# Designing a minibinder for a CheW-like protein

The target is a CheW-like domain-containing protein from an Oceanospirillaceae bacterium.

Target sequence: MSASEDDTVLLDYLSSLLLVPEAAPVPVLQPCLKVMLGHQALLLPLSELGGMQAVCGPLTKTSSNQWCLDPYSPLELFDLRAVLGLEACDYTDANWQGHRLKLKSGQQSVLVDQIIGPQKSSAGQVWHQFNGLGYTLVSA

Starting binder: SEKRIIRKLTKIVKRHIKELKGKDAKILDVEFDEENQRYDFTYEVDGKIDEAYVLLDGFIAYIYISGQLIEEPFDPNQ

Folding the sequences together gives this model.
Amino acid sequence: MSASEDDTVLLDYLSSLLLVPEAAPVPVLQPCLKVMLGHQALLLPLSELGGMQAVCGPLTKTSSNQWCLDPYSPLELFDLRAVLGLEACDYTDANWQGHRLKLKSGQQSVLVDQIIGPQKSSAGQVWHQFNGLGYTLVSA
Amino acid sequence: SEKRIIRKLTKIVKRHIKELKGKDAKILDVEFDEENQRYDFTYEVDGKIDEAYVLLDGFIAYIYISGQLIEEPFDPNQ
Repeated sequence: MSASEDDTVLLDYLSSLLLVPEAAPVPVLQPCLKVMLGHQALLLPLSELGGMQAVCGPLTKTSSNQWCLDPYSPLELFDLRAVLGLEACDYTDANWQGHRLKLKSGQQSVLVDQIIGPQKSSAGQVWHQFNGLGYTLVSA
Repeated sequence: SEKRIIRKLTKIVKRHIKELKGKDAKILDVEFDEENQRYDFTYEVDGKIDEAYVLLDGFIAYIYISGQLIEEPFDPNQ
């Protein structure tokens, strides 16, 4: 983010910009992936996603109480259900099917129920951020 | 031109389908989806019809094929 690059350059400025988690600038018409969590559709910036994998239940938990796809290579998995006020998902349900989306930053992946496909964002959308992943709510 | 862009994207999509599925695809249709600002490809492999999507932004083509997202450099003016 050029957030630190448009200031008068001093050590204090650089340290502040590097340490402060700021909301990403709201880019108009950026490429996104439309996904579903239950009945709620989201747009996720494609620039923040590294890869995707179809997954199904039952998921297991590691000894550190985190969800994982492979007990020998645990991943930091999260979803946005609680943040959005949606019902929690029982990932131990063998009938659950969804997708794991890798974040380009860090070692985290987000779980979603369905991928609809790529599309560009629109003007006037309100963007949020959680665990380094930007998202905006859209109509299904 | 739009026709030139579609021709180039068709070649790219066929290449990626072959890399992912190991077989040549027949492109049945290509349309630009104004609402989603992307190109929608309909193709056939082994008698199965499927869709692929290409979204252009700057000098990048975001290609969605068979549940995979591919980023490919693409200059629409060349």

All structures and changes in binding described here are computed predictions, and none has been checked by experiment.

## The binder's strand face

What does R38L do in the binder's second strand?

Prediction: The variant is expected to be a weaker binder. R38 hydrogen-bonds to the backbone of target P118, which a leucine side chain cannot do. The model finds no reliable placement for the variant, suggesting that this bond helps position the binder.

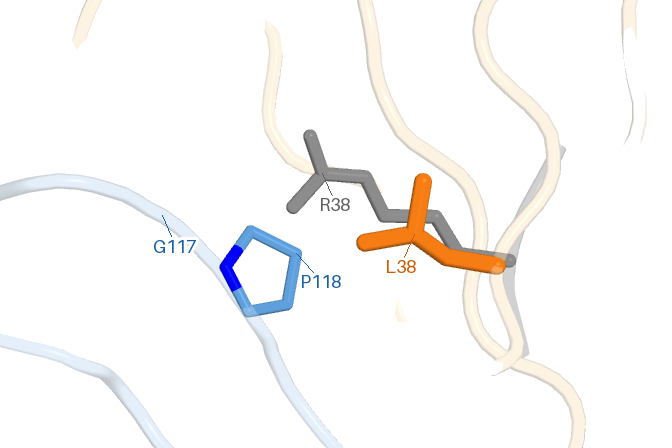
R38L near target G117 and P118, with the old side chain in gray, the new one in orange and target residues in blue. Here and below, any dashes link polar atoms that lie close in one sampled model; only those that persist from model to model count as bonds in the text.

How does L69M fare in strand 5?

Prediction: Binding should be about unchanged. L69 rests against target L46 and M52, and the longer, flexible methionine keeps those contacts while also reaching P118. The extra reach brings no clear benefit, so leucine stays.

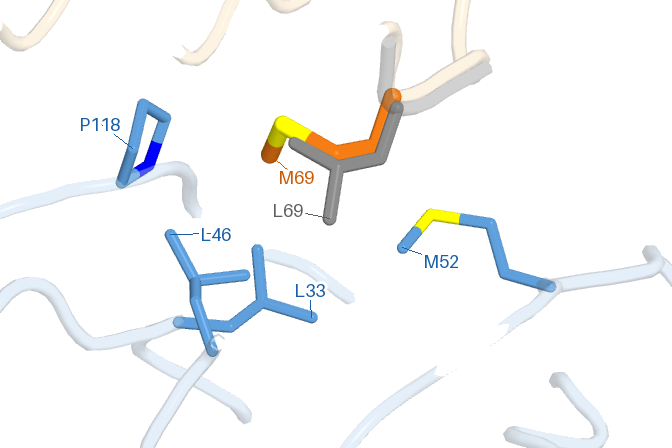
L69M with target L33, L46, M52 and P118.

What about L55F, in strand 3?

Prediction: A weaker binder is expected. L55 nestles against target P31, P118, Q119 and K120. With phenylalanine the complex cannot be modelled with confidence, perhaps because the ring is too bulky for this space.

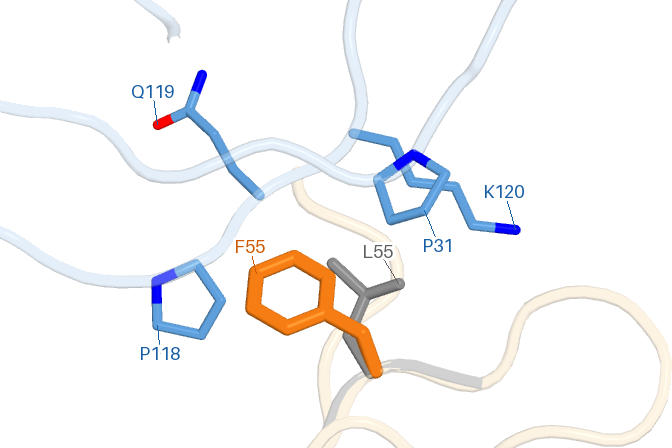
L55F laid onto the earlier design's pose, with target P31, P118, Q119 and K120.

What happens with Y62H in strand 4?

Prediction: This is expected to be a much weaker binder. Y62 lies against target P31 and L46, both nonpolar. Histidine is smaller and more polar, probably a poor cover for that patch, and no dependable binding arrangement emerges.

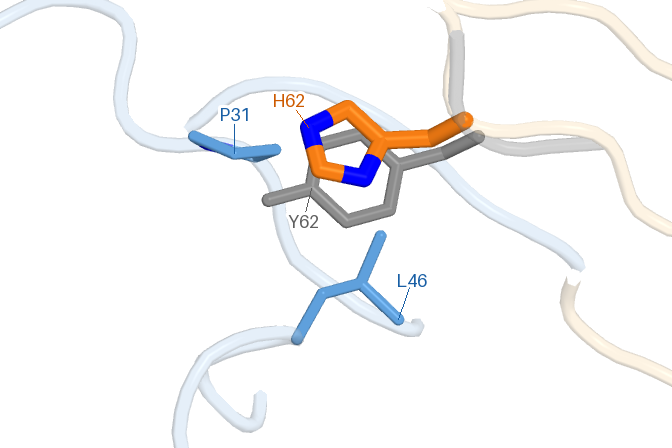
Y62H with target P31 and L46.

Back in strand 3, what does L55V do?

Prediction: The variant is expected to be a stronger binder. Valine keeps leucine's contacts with target P118, Q119 and K120, though not the one with P31 in this model. Its compact, beta-branched side chain suits a strand and may let the binder settle more comfortably. L55V enters the working design.

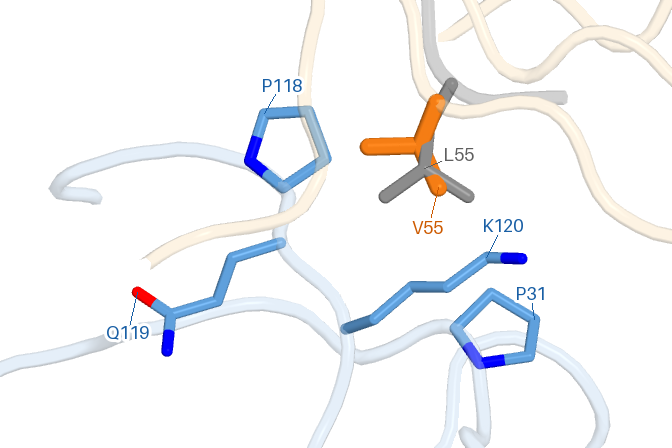
L55V with target P31, P118, Q119 and K120.

## The polar rim

How does the loop mutation G67E compare with the working design?

Prediction: It is expected to be a weaker binder. G67 only grazes target M52, and glutamate adds just a faint contact with H99. Elsewhere, binder V55 gains contact with target P31, while binder D57 loses its salt bridge to target K120. The new charge may be costly without a firm partner.

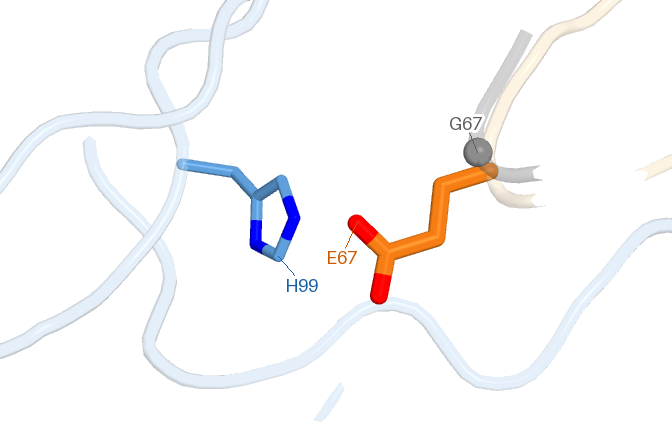
G67E with target H99.

What is the effect of Q37E in strand 2?

Prediction: Expect a much weaker binder. Q37 lies along target K120, and glutamate keeps that contact while forming a salt bridge with it. However, binder D57 loses its own bridge to K120. The acids may compete for the lysine, though that exchange hardly explains so large a drop.

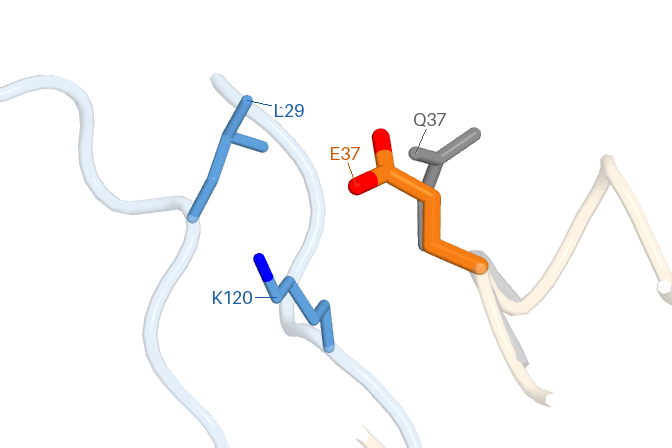
Q37E with target L29 and K120.

What does E71D do in strand 5?

Prediction: The variant is expected to be a weaker binder. Glutamate and aspartate both form a salt bridge with target K104, so the contacts do not explain the loss. Aspartate's shorter reach or lower preference for strands could contribute.

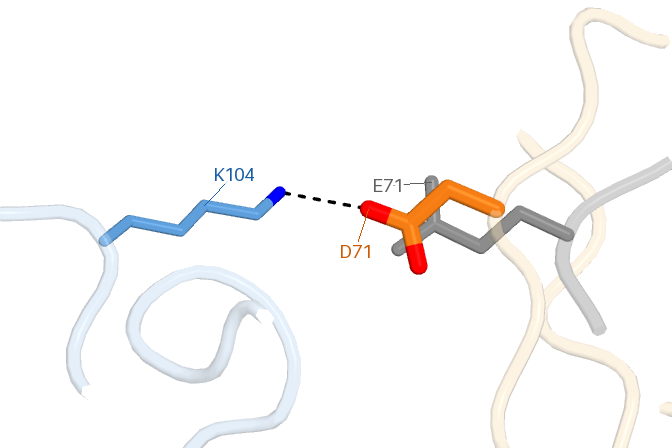
E71D with target K104.

And E71Q at the same position?

Prediction: Little change in binding is expected. Glutamine keeps glutamate's length without its charge, and the salt bridge to target K104 fades to a glancing contact. Side-chain shape may therefore matter more here than charge. The working design keeps E71.

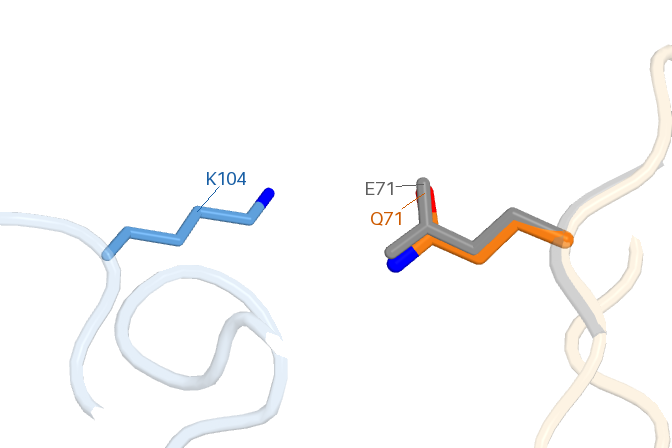
E71Q with target K104.

## Strands 2 to 4

How does R38L fare with V55 now in place?

Prediction: A much weaker binder is expected. Leucine again gives up arginine's hydrogen bond to the backbone of target P118, and again the binder has no convincing placement. Valine at 55 does not appear to make R38 dispensable.

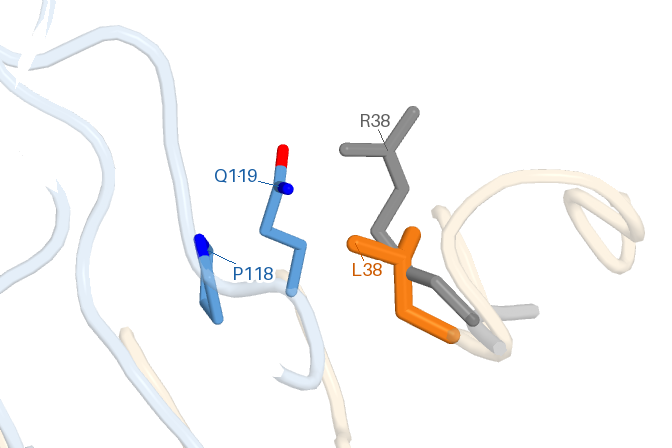
R38L with target P118 and Q119.

What happens with L56W in strand 3?

Prediction: This variant is expected to be a far weaker binder. Position 56 hydrogen-bonds to target K120 through its backbone, and tryptophan preserves that bond. Binder V55 picks up target P31, but binder D57 loses its bridge to K120 and binder Y64 loses contact with target G117. The large ring may disturb the binder's own packing and shift its neighbours.

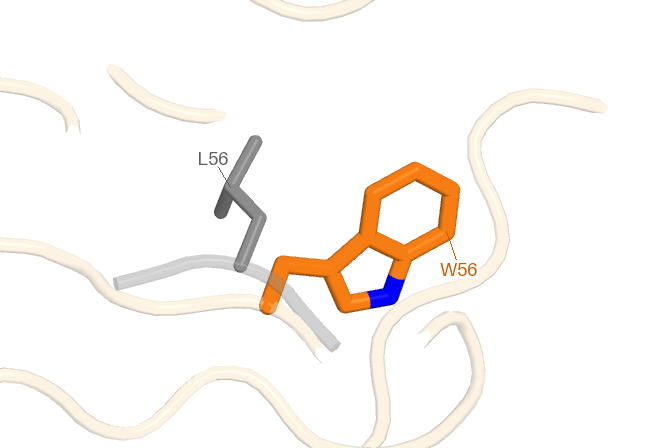
Close-up of L56W, with no target residue near enough to be drawn.

What about V55S next door?

Prediction: It is expected to be a much weaker binder. V55 presents a nonpolar surface to target P118, Q119 and K120, whereas serine is small and polar, and its complex is too uncertain to interpret. Together with the leucine and phenylalanine results, this suggests a site that needs a modestly sized hydrophobic group.

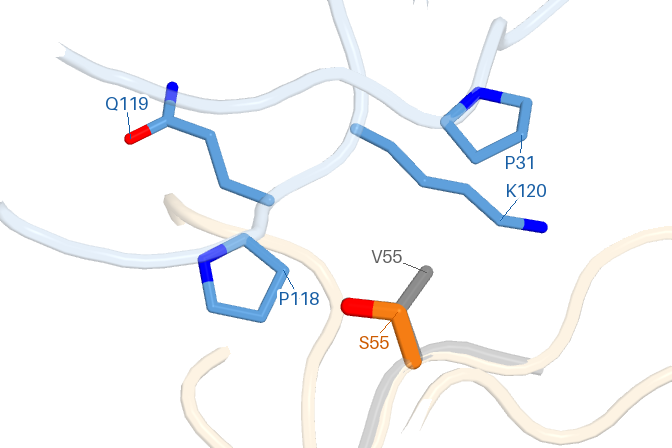
V55S laid onto the earlier design's pose, with target P31, P118, Q119 and K120.

How does Y62L fare in strand 4?

Prediction: The result is expected to be a weaker binder. Tyrosine spans target P31 and L46, but leucine reaches only P31, and the salt bridge from binder D57 to target K120 also disappears. Given the histidine result, this patch seems to favor both tyrosine's reach and its broad, largely nonpolar ring.

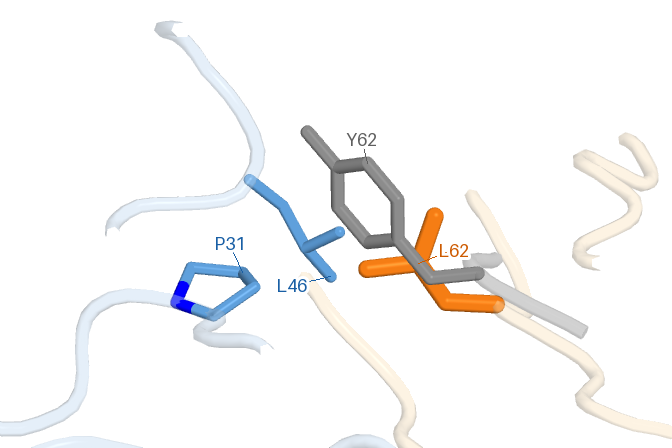
Y62L with target P31 and L46.

## The loop and strand 5

What does G67Q do in the loop?

Prediction: A stronger binder is expected. Where glycine brushes target M52, glutamine brushes both M52 and H99, and binder Y64 now packs against M52. Glutamate made the same light contacts, so glutamine's neutrality or the added Y64 packing may explain the difference. G67Q joins L55V in the working design.

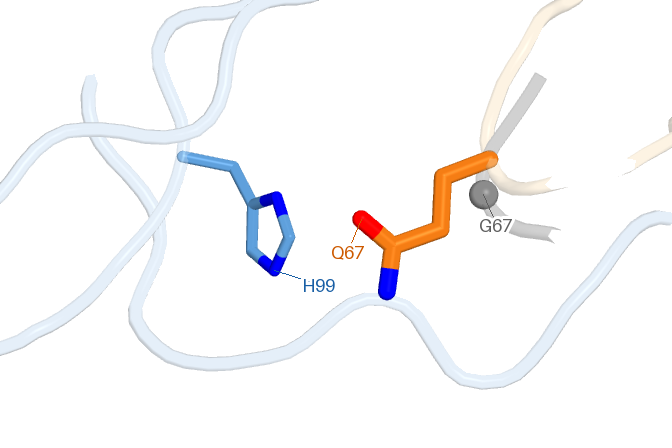
G67Q with target H99.

What is the effect of I70Q in strand 5?

Prediction: The variant is expected to be a weaker binder. Neither side chain makes lasting contact with the target, so the interface offers no direct explanation. Isoleucine favors strands and may help support binder L69 and E71 on either side.

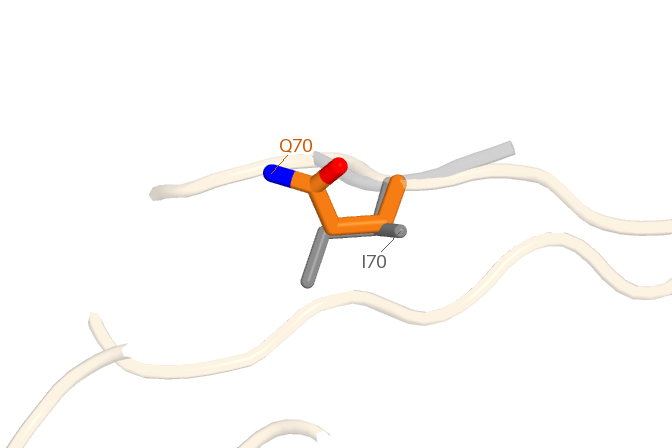
Close-up of I70Q, with no target residue near enough to be drawn.

How does S66P fare in the loop?

Prediction: This is expected to be a stronger binder. Neither serine nor proline consistently touches the target, but the neighbouring Q67 now packs against target H99 and hydrogen-bonds to it. Proline restricts the backbone and probably holds the loop in a shape that presents Q67 well. S66P is added to the working design.

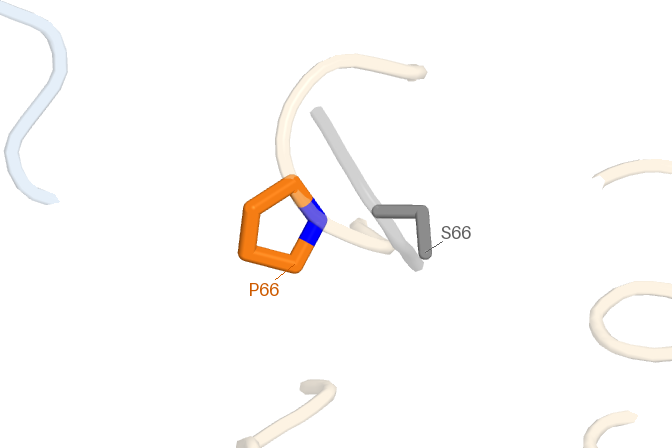
Close-up of S66P, with no target residue near enough to be drawn.

What happens with E71Y in strand 5?

Prediction: A far weaker binder is expected. Tyrosine trades the salt bridge with target K104 for hydrogen bonds to the backbone of target L46 and L49, while binder D57 regains its bridge to K120. Since glutamine was tolerated here, lost charge alone is an unlikely cause. The bulky ring may fit poorly despite its new bonds.

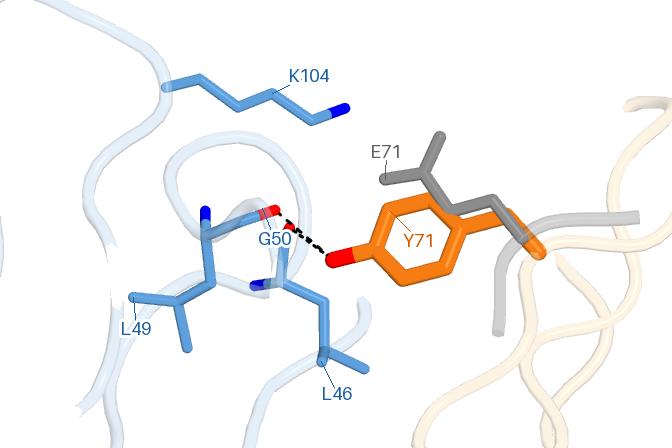
E71Y with target L46, L49, G50 and K104.

What does L69I do in the same strand?

Prediction: It is expected to be a weaker binder. Isoleucine touches target L46 and M52 just as leucine does, so the contacts leave the loss unexplained. Because methionine was tolerated, branching close to the backbone may be what suits this spot poorly.

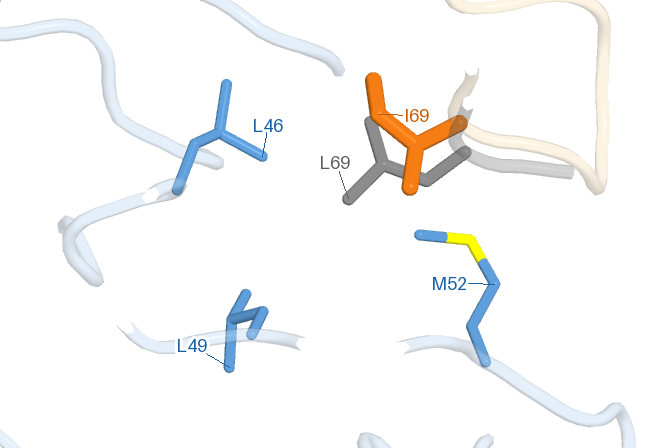
L69I with target L46, L49 and M52.

## What the target wants from a binder

The best design carries L55V+S66P+G67Q. It is expected to be a much stronger binder than the starting design, and its interface is modelled with confidence.

Final binder: SEKRIIRKLTKIVKRHIKELKGKDAKILDVEFDEENQRYDFTYEVDGKIDEAYVVLDGFIAYIYIPQQLIEEPFDPNQ

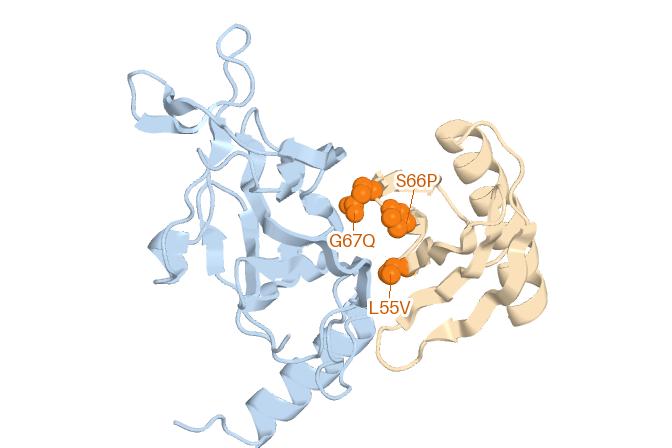
The whole final complex, with the target in pale blue, the binder in pale orange and the side chains that differ from the start as orange spheres.

The predictions favor a binder that grips the target strand from P118 to K120. Binder R38 hydrogen-bonds to the P118 backbone, the backbones of binder N36 and L56 bond to K120, and binder Q37 and Y53 pack alongside. Position 55 does best with a compact hydrophobic side chain, valine, which in the final model also touches target P31.

On the neighbouring nonpolar surface, the predictions favor tyrosine at binder 62 across target P31 and L46, and leucine or methionine at 69 against L46 and M52. Binder Y64, which was never varied, covers target M52, I115, G117 and P118. At the rim, they favor a neutral glutamine at 67 facing target H99, supported by proline at 66, and glutamate or glutamine at 71 near target K104.

The predictions argue against large rings at binder positions 55, 56 and 71, new negative charges at 37 and 67, and replacing R38 with leucine or Y62 with a smaller residue. They also disfavor serine at 55, isoleucine at 69, glutamine at 70 and aspartate at 71. On this target, a new salt bridge or hydrogen bond does not guarantee better predicted binding, and side-chain fit often appears to matter more.